# Mutating an antibody Fv against a putative Se/S carrier domain

The target is a putative Se/S carrier protein-like domain-containing protein from the Terrabacteria group: MRAKRPTLVITFPTTTAALSWERQCMERKVPGRLIPVPVTITADCGLAWAMPLAERGRLSEMDGPYSALFEMEL

The starting antibody Fv is: VH: QVQLQESGPGLVKPSETLSLTCAVSGHPMSRGVSWGWIRQPPGRGLEWIGSIFYTGYAYTNPSLKSRATISVDTSKNQFSLKLNSVTAADTAVYYCARHDLAIMAFDYWGQGTLVTVSS VL: DIQLTQSPSFLSASVGDRVTIICRASQGIFKYLAWYQQKPGKAPKLLIYAASNLQSGVPSRFSGSGSGTEFTLTISSLQPEDFATYYCQQGLTSHPTFGQGTKVEIK

Predicted structure:
């Protein structure tokens, strides 16, 4: 069983917004990955960005769009 | 230091369009923040109208039934609000403000401008 | 939409009193809550972000606490310049919402 870690999960209004967010992160080397939206979250789009919660400060490097932020163990 | 200043007509007739511009100085429009409009009817609370990222992506309060349009002109370091089909209920002080994504709050505000909707 | 309800809506206190204002959210918002002070005729001023972080330039008598659905703004020793209306704001979603406000009057 993989150890769960404090994770920041970001949801998006559209798949295009989620892909744009991933592109920005890849370009700027912000750690994280796209995941299927966790079952406990209601969102308009089925993709979410998962990143270490400790890296939350990297949001100062980001541009929208986004919908909401969630903190969870994944 | 970031400064925001609202400008536009203080009196608008019912059914017409309210137009405001916010001039931003001391900070280039860039990633990590969004630019918002918030209003406050006299003696009442604060209502977020909408926000825009410098790339032009805008989102607005659903309660305004898509009457609000927000735009940005990065060459002038300005962003704007248009609110269509106004009524007396749209009379308020209108603020522009910077929303900082790292803190998820509005850290800089303009001084506000009163817009009165009256015949 | 996430609704924020402040209590009390109005309070009257003396200089030097400890003042507590509560903000309750209609759903969990983790710690993504901000507090603002607004004096008559002025724009709101950010006091607290992320529930408990004091904004630069804000006096240390202001503090915030809470997570989930209940949050508290505390003024440890009320000063005459603290006469104002206080608002909470949720930062969980890209569509921020505000509480209805708490007016603090100084006796």
């Amino acid at each position: 069983m993989r150890a769960k870690r404090p994770t920041l999960v970001i949801t998006f209004p559209t798949t295009t917004a989620a892909l744009s967010w991933e592109r920005q992160c890849m370009e700027r080397k912000v750690p994280g990955r796209l995941i299927p939206v966790p079952v406990t979250i209601t969102a308009d789009c089925g993709l979410a960005w998962a990143m270490p919660l400790a890296e939350r400060g990297r949001l100062s490097e980001m541009d929208g769009p986004y919908s909401a932020l969630f903190e969870m163990e994944l | 230091q970031v400064q925001l200043q609202e400008s536009g007509p203080g009196l608008v007739k019912p059914s017409e369009t309210l137009s405001l511009t916010c001039a931003v100085s001391g900070h280039p429009m860039s990633r990590g923040v969004s630019w918002g409009w918030i209003r406050q009817p006299p003696g009442r609370g604060l209502e977020w109208i909408g926000s825009i990222f410098y790339t032009g992506y805008a989102y607005t309060n659903p309660s305004l039934k898509s009457r609000a349009t927000i735009s940005v002109d990065t060459s002038k370091n300005q962003f704007s609000l248009k609110l269509n089909s106004v009524t007396a209920a749209d009379t308020a002080v209108y603020y522009c403000a910077r929303h900082d994504l790292a803190i998820m709050a509005f850290d800089y505000w303009g001084q506000g401008t009163l817009v009165t909707v009256s015949s | 939409d996430i609704q924020l309800t402040q209590s009390p809506s109005f309070l009257s206190a003396s200089v030097g009193d400890r003042v507590t204002i509560i903000c309750r959210a209609s759903q969990g918002i983790f710690k993504y809550l901000a507090w603002y002070q607004q004096k008559p005729g002025k724009a709101p001023k950010l006091l607290i972000y992320a529930a408990s972080n004091l904004q630069s330039g804000v006096p240390s008598r202001f503090s915030g606490s809470g997570s989930g659905t209940e949050f508290t703004l505390t003024i440890s020793s009320l000063q005459p310049e603290d006469f104002a209306t206080y608002y909470c704001q949720q930062g969980l979603t890209s569509h921020p919402t505000f509480g209805q406000g708490t007016k603090v009057e100084i006796k």

The site runs from a helical stretch (Arg56 to Glu61) through a loop (Met62 to Tyr66) into a strand (Ser67 to Glu71), with helical Arg28 alongside. VH mainly covers the helix and loop, and VL the strand. Numbering is sequential along each chain, and residues without a VH or VL label belong to the target.

Every structure and binding effect here is computed, not measured. Each variant is built on the baseline, the best design so far, and compared with it.

## VL S94W

What does tryptophan do at this CDR-L3 position? The variant comes out behind in the prediction. VL Ser94 rests against Tyr66 and Ser67, hydrogen-bonding to their backbone. Tryptophan keeps the main-chain bond and contact with Ser67 but loses Tyr66, and VH Ala102 loses its backbone bond to Arg56. The indole is probably too bulky.

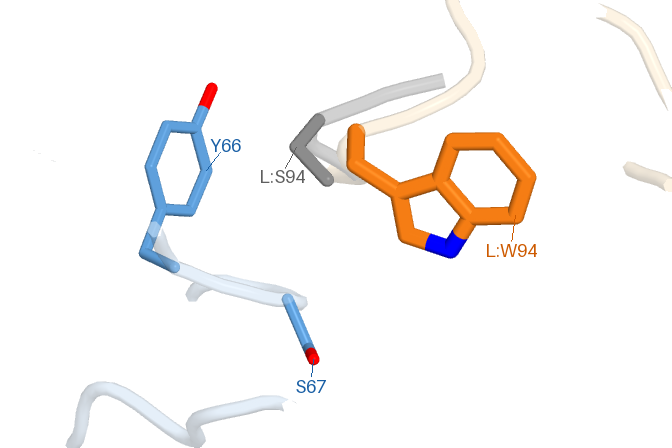
VL S94W beside Tyr66 and Ser67, with the old side chain gray, the new one orange and target residues blue. The close-ups each come from a single predicted structure, whose polar contacts are dashed; the discussion ignores those that don't recur across predictions.

## VL S94L

And leucine in the same place? By the model, this variant is less likely to bind. It keeps the main-chain bond to Ser67 and touches Pro65 and Tyr66, but lacks serine's side-chain hydrogen bonds. VH Phe53 also trades Tyr66 for Pro65, suggesting that the added bulk disturbs the fit around the loop.

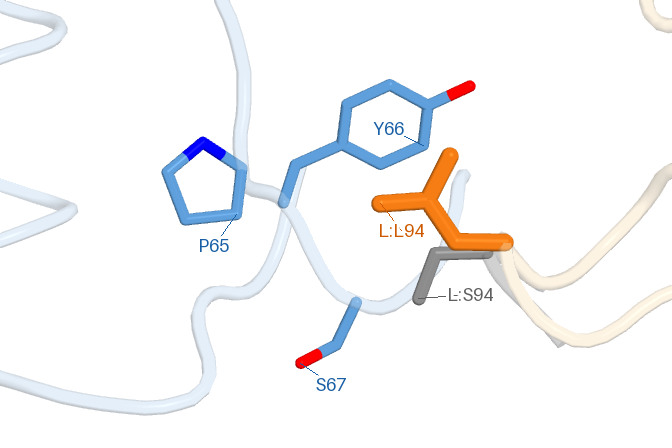
VL S94L with target Pro65, Tyr66 and Ser67.

## VH G32Q and VL F30Y

What follows from changing CDR-H1 and CDR-L1 together? The pair falls far behind in the prediction. In the baseline, VH Gly32 bonds backbone to backbone with Met62, and VL Phe30 lies against Phe70 and Glu71. The variant cannot be placed reliably on the target, and either mutation could be responsible.

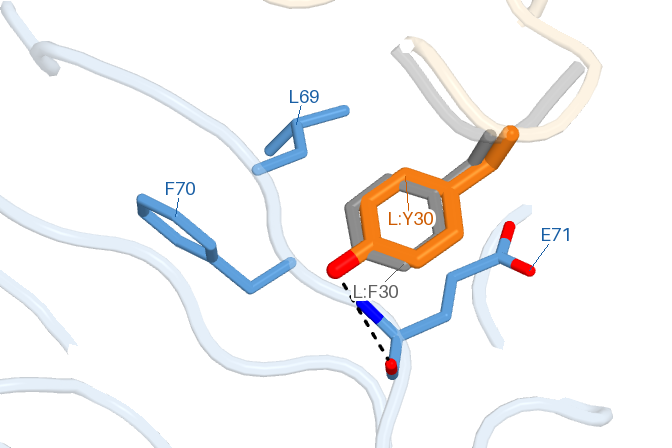
VL F30Y with target Leu69, Phe70 and Glu71.

## VL F30L

How does leucine fare in place of this CDR-L1 ring? The model makes binding far less likely. It finds no dependable arrangement for the complex, so what becomes of the Phe70 and Glu71 contacts is unknown. Hydrophobic character alone seems insufficient here.

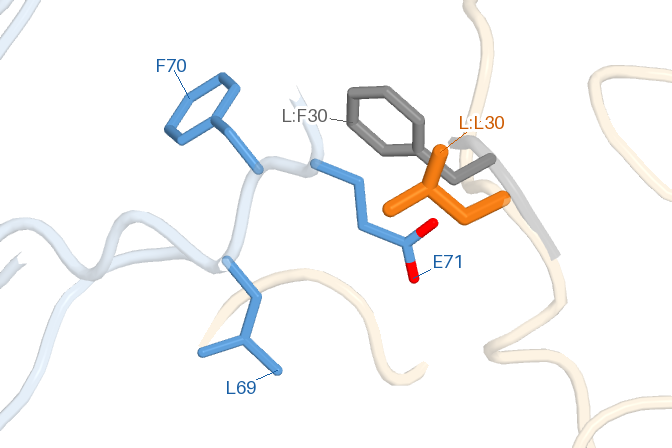
VL F30L with target Leu69, Phe70 and Glu71.

## VH M104Q

What happens when a CDR-H3 methionine becomes glutamine? The variant comes out ahead in the prediction and becomes the baseline. Methionine touches Tyr66 and Leu69, whereas glutamine keeps the Leu69 contact and hydrogen-bonds to Tyr66. An amide of similar length plausibly suits a spot that offers both a nonpolar surface and a polar partner.

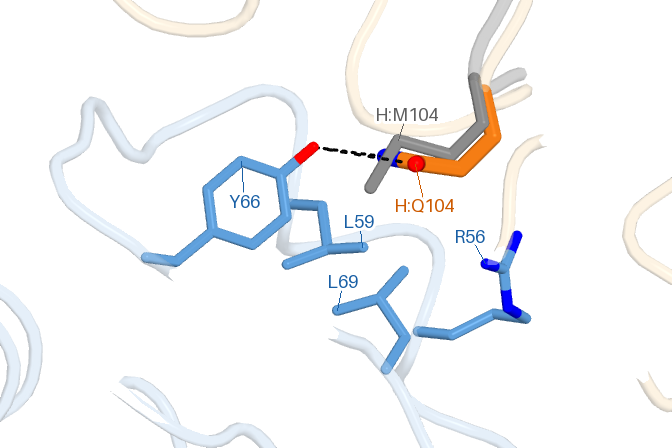
VH M104Q with target Arg56, Leu59, Tyr66 and Leu69.

## VH Y57W

What does a larger ring do in CDR-H2? The prediction is about level, and the baseline stands. Tyrosine and tryptophan both lie against Pro65. Aromatic faces pair well with proline rings, and either one appears to serve.

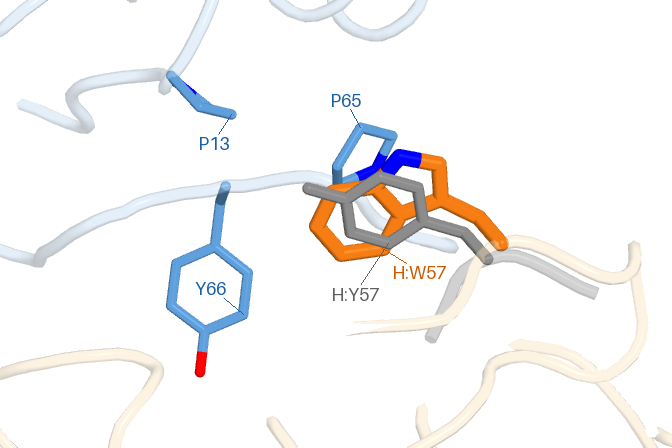
VH Y57W with target Pro13, Pro65 and Tyr66.

## VL F30Q

How does a polar side chain do at this CDR-L1 position? By the model, the variant is about as likely to bind, and it is not adopted. Glutamine retains the Phe70 and Glu71 contacts and adds a hydrogen bond to the Glu71 backbone. VL Tyr32 gains a bond to Arg56 but leaves Leu69, while VL Leu92 reaches Phe70. Polar bonding may offset the missing ring, which leucine's side chain cannot do.

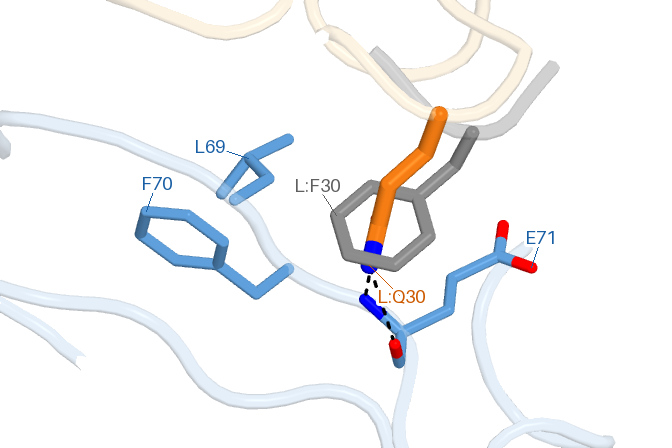
VL F30Q with target Leu69, Phe70 and Glu71.

## VH Y57L

What about an aliphatic residue at this CDR-H2 position? It comes out behind in the prediction. Leucine still reaches Pro65, but VH Phe53 loses Tyr66. A flat ring may support this region better than a branched chain.

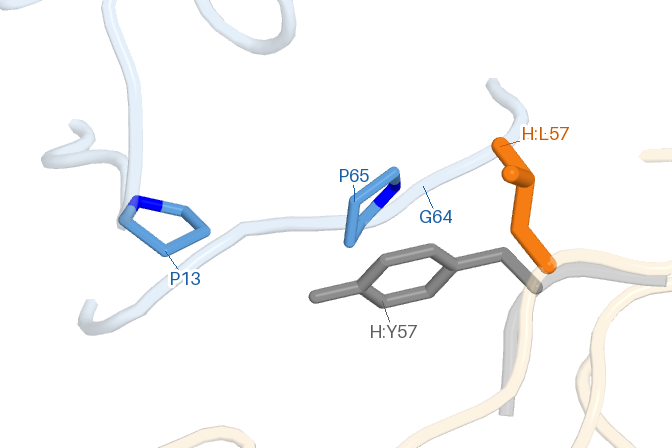
VH Y57L with target Pro13, Gly64 and Pro65.

## VH R31M

What is the effect of removing a positive charge from CDR-H1? The model rates this variant less likely to bind. Arginine touches Arg28 and Glu61, and methionine keeps both contacts without the like-charge pairing. VH Thr55 gains a hydrogen bond to Asp63, while VH Phe53 loses Tyr66. Perhaps attraction to the acidic Glu61 outweighs repulsion from Arg28.

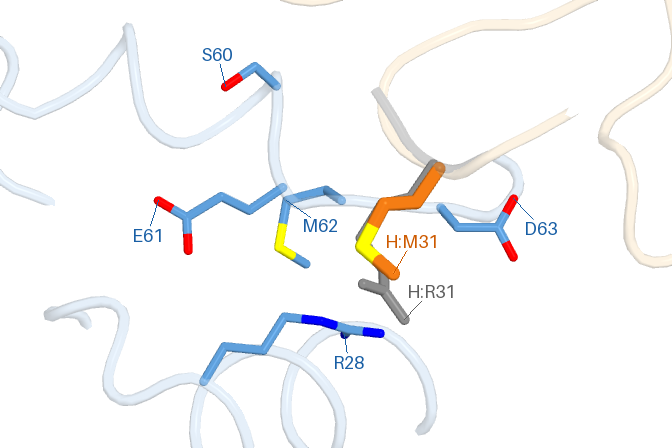
VH R31M with target Arg28, Ser60, Glu61, Met62 and Asp63.

## VL S94G

What if this CDR-L3 position has no side chain? The variant lands far behind in the prediction. Serine holds the backbone of Tyr66 and Ser67, but with glycine the model cannot settle on a binding geometry. Glycine may leave the loop too flexible, or remove needed packing.

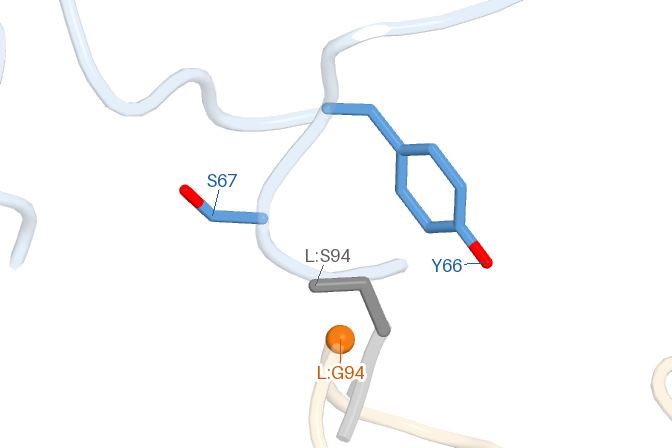
VL S94G, laid onto the earlier design's pose, with target Tyr66 and Ser67.

## VH G32E and VH Y59K

How do an acid in CDR-H1 and a base in CDR-H2 fare together? By the model, binding is far less likely, and no trustworthy complex emerges. In the baseline, VH Gly32 bonds to the Met62 backbone and VH Tyr59 has no lasting target contact. Both variants that replace this glycine fare badly, hinting at little room, but each carries a second mutation.

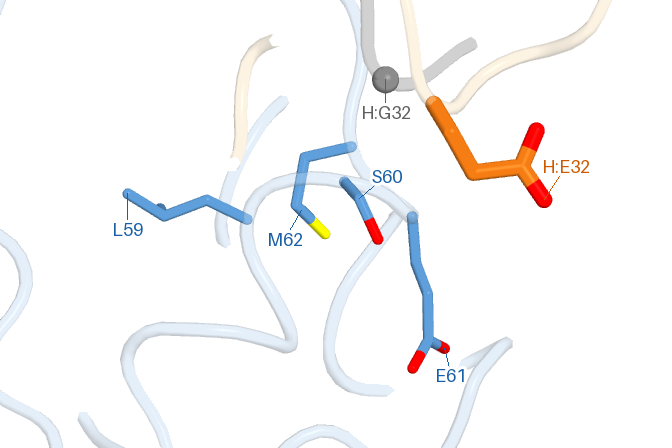
VH G32E with target Leu59, Ser60, Glu61 and Met62.

## VL Y32F

What does removing a CDR-L1 hydroxyl do? The variant comes out behind in the prediction. Both rings touch Leu69 and Glu71, but only tyrosine hydrogen-bonds to Glu71. The likely cost is that bond, lost with nothing gained in exchange.

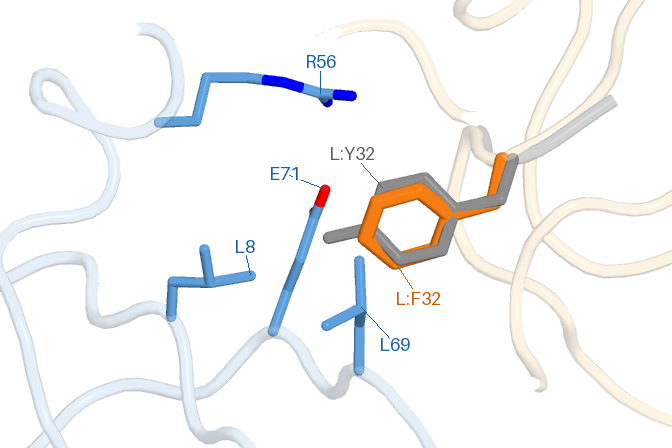
VL Y32F with target Leu8, Arg56, Leu69 and Glu71.

## VH I103K

What happens when a CDR-H3 isoleucine becomes lysine? The variant is more likely to bind, by the model, and becomes the baseline. Neither residue touches the target consistently, so the contacts do not explain the gain.

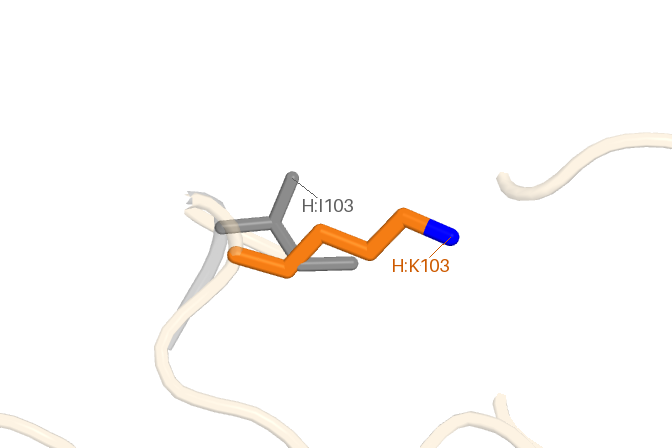
VH I103K, with no target residue near enough to be drawn.

## VL S94A

Where does alanine stand at this CDR-L3 position? It is about even in the prediction, so serine stays. Alanine gives up the hydroxyl's hydrogen bonds but keeps the Tyr66 and Ser67 contacts and the main-chain bond to Ser67. Taken with tryptophan, leucine and glycine, this suggests that a small side chain matters more than the hydroxyl.

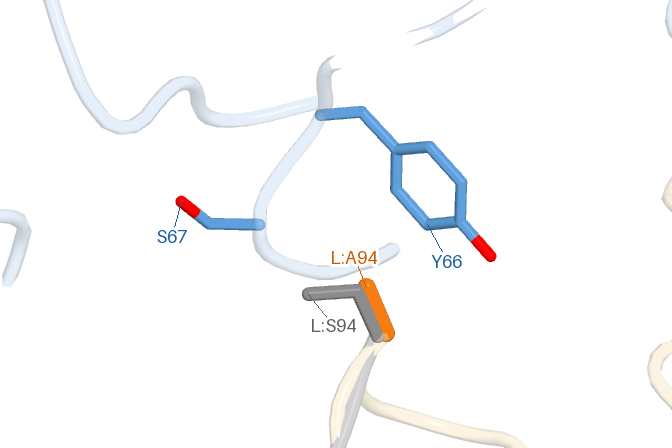
VL S94A with target Tyr66 and Ser67.

## VH H99M and VL Y32F

What results from pairing a CDR-H3 methionine with the CDR-L1 phenylalanine? The pair comes out behind in the prediction. VH His99 only grazes Tyr66, and methionine makes no persistent contact. VL Phe32 keeps Leu69 and Glu71 and adds Arg56, but lacks the Glu71 hydrogen bond, while VH Phe53 loses Asp63. The two mutations' shares cannot be separated.

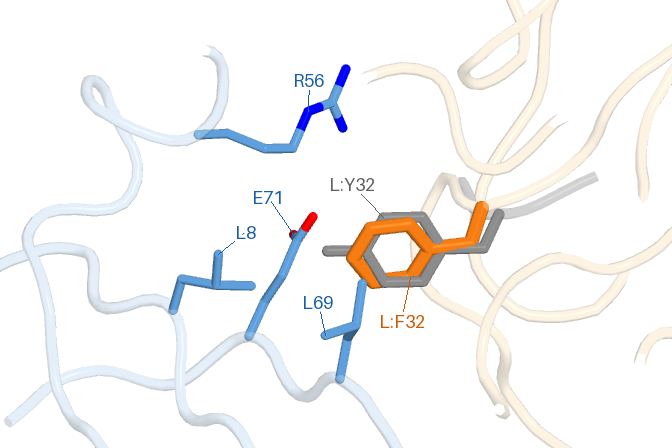
VL Y32F with target Leu8, Arg56, Leu69 and Glu71.

## VL Y32F and VL L92H

And with a CDR-L3 histidine as the partner? This pair comes out ahead in the prediction and becomes the baseline. VL His92 keeps leucine's main-chain bond to Leu69, adds a side-chain bond to that backbone, and touches Phe70. VL Phe32 gives up the Glu71 hydrogen bond but now reaches Leu8, Arg56 and Phe70 as well as Leu69 and Glu71.

The broader packing and new bond may repay the lost hydroxyl. Histidine is never tried alone, so the gain belongs to the pair.

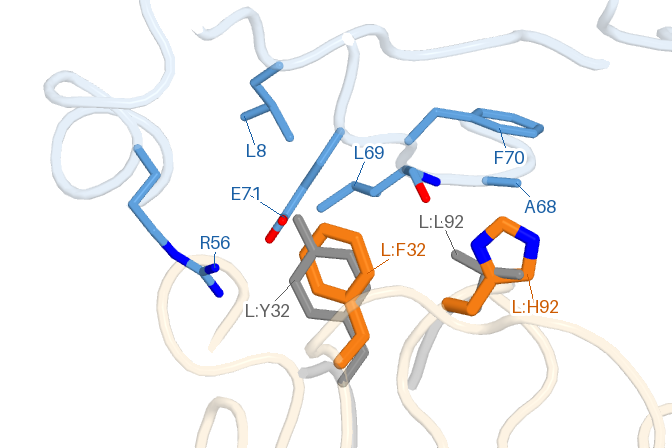
VL Y32F and VL L92H with target Leu8, Arg56, Ala68, Leu69, Phe70 and Glu71.

## VH R31Q and VL H92M

What do glutamine in CDR-H1 and methionine in CDR-L3 do together? The model finds the variant less likely to bind. VH Gln31 keeps Glu61 but leaves Arg28. VL Met92 retains the Phe70 contact and main-chain bond to Leu69 but lacks histidine's extra bond, and VL Phe32 loses Phe70. Either mutation may contribute.

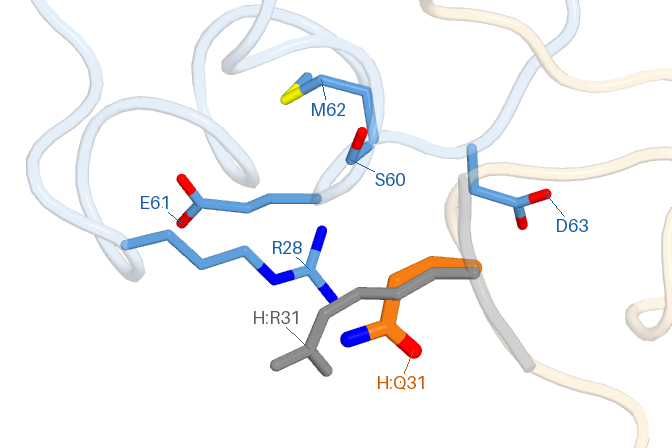
VH R31Q with target Arg28, Ser60, Glu61, Met62 and Asp63.

## VH Y57N and VL H92F

How about asparagine in CDR-H2 with phenylalanine in CDR-L3? The variant trails the baseline in the prediction. VH Asn57 still touches Pro65, without an aromatic face. VL Phe92 contacts Ala68, Leu69 and Phe70 and keeps the main-chain bond, but its ring cannot donate histidine's hydrogen bond. VL Phe32 again loses Phe70. Neither mutation is isolated.

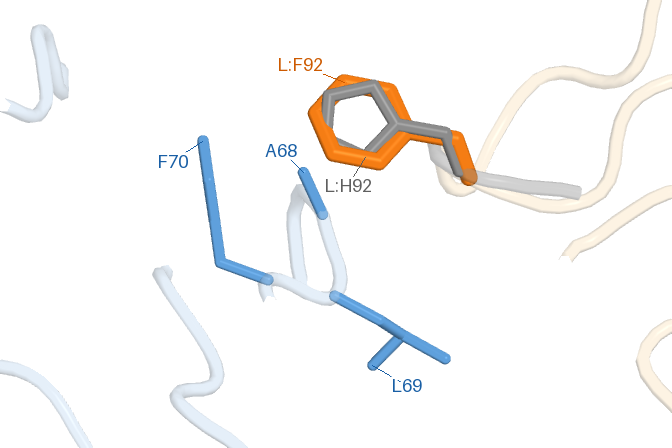
VL H92F with target Ala68, Leu69 and Phe70.

## The resulting design

The best design carries VH I103K, VH M104Q, VL Y32F and VL L92H. It comes out far ahead of the start in the prediction, with a confidently modelled interface.

Its sequence is: VH: QVQLQESGPGLVKPSETLSLTCAVSGHPMSRGVSWGWIRQPPGRGLEWIGSIFYTGYAYTNPSLKSRATISVDTSKNQFSLKLNSVTAADTAVYYCARHDLAKQAFDYWGQGTLVTVSS VL: DIQLTQSPSFLSASVGDRVTIICRASQGIFKFLAWYQQKPGKAPKLLIYAASNLQSGVPSRFSGSGSGTEFTLTISSLQPEDFATYYCQQGHTSHPTFGQGTKVEIK

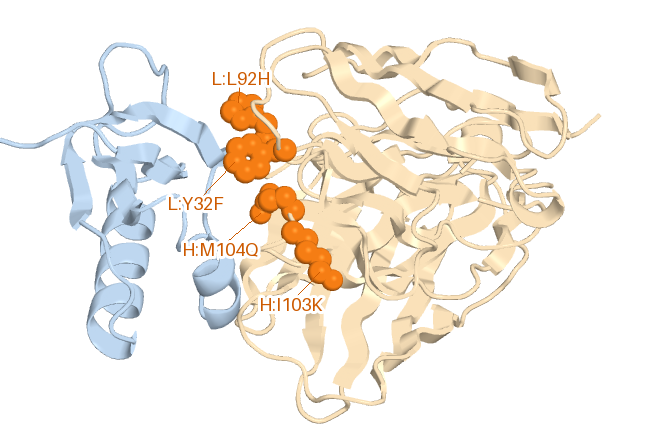
The whole final complex, with the target pale blue, the binder pale orange and side chains that differ from the start as orange spheres.

## What this target wants

Backbone hydrogen bonds frame the modelled interface: VL Ser94 to Ser67, VL His92 to Leu69, VH Gly32 to Met62 and VH Ala102 to Arg56. VH Phe53, Tyr54 and Leu101 add packing, though they are never varied.

Along the strand, the predictions favor serine or alanine at VL 94 and phenylalanine or glutamine at VL 30. They also favor VL Phe32 together with the hydrogen-bonding VL His92. On VH, they favor an amide at 104 to meet Tyr66, an aromatic at 57 against Pro65, arginine at 31 near Glu61 and, for reasons unclear, lysine at 103.

They argue against bulk or glycine at VL 94, leucine at VL 30 or VH 57, methionine at VH 31, and removing the VL Tyr32 hydroxyl on its own. Replacing VH Gly32 or VL His92 also looks risky, though that evidence comes only from paired mutations.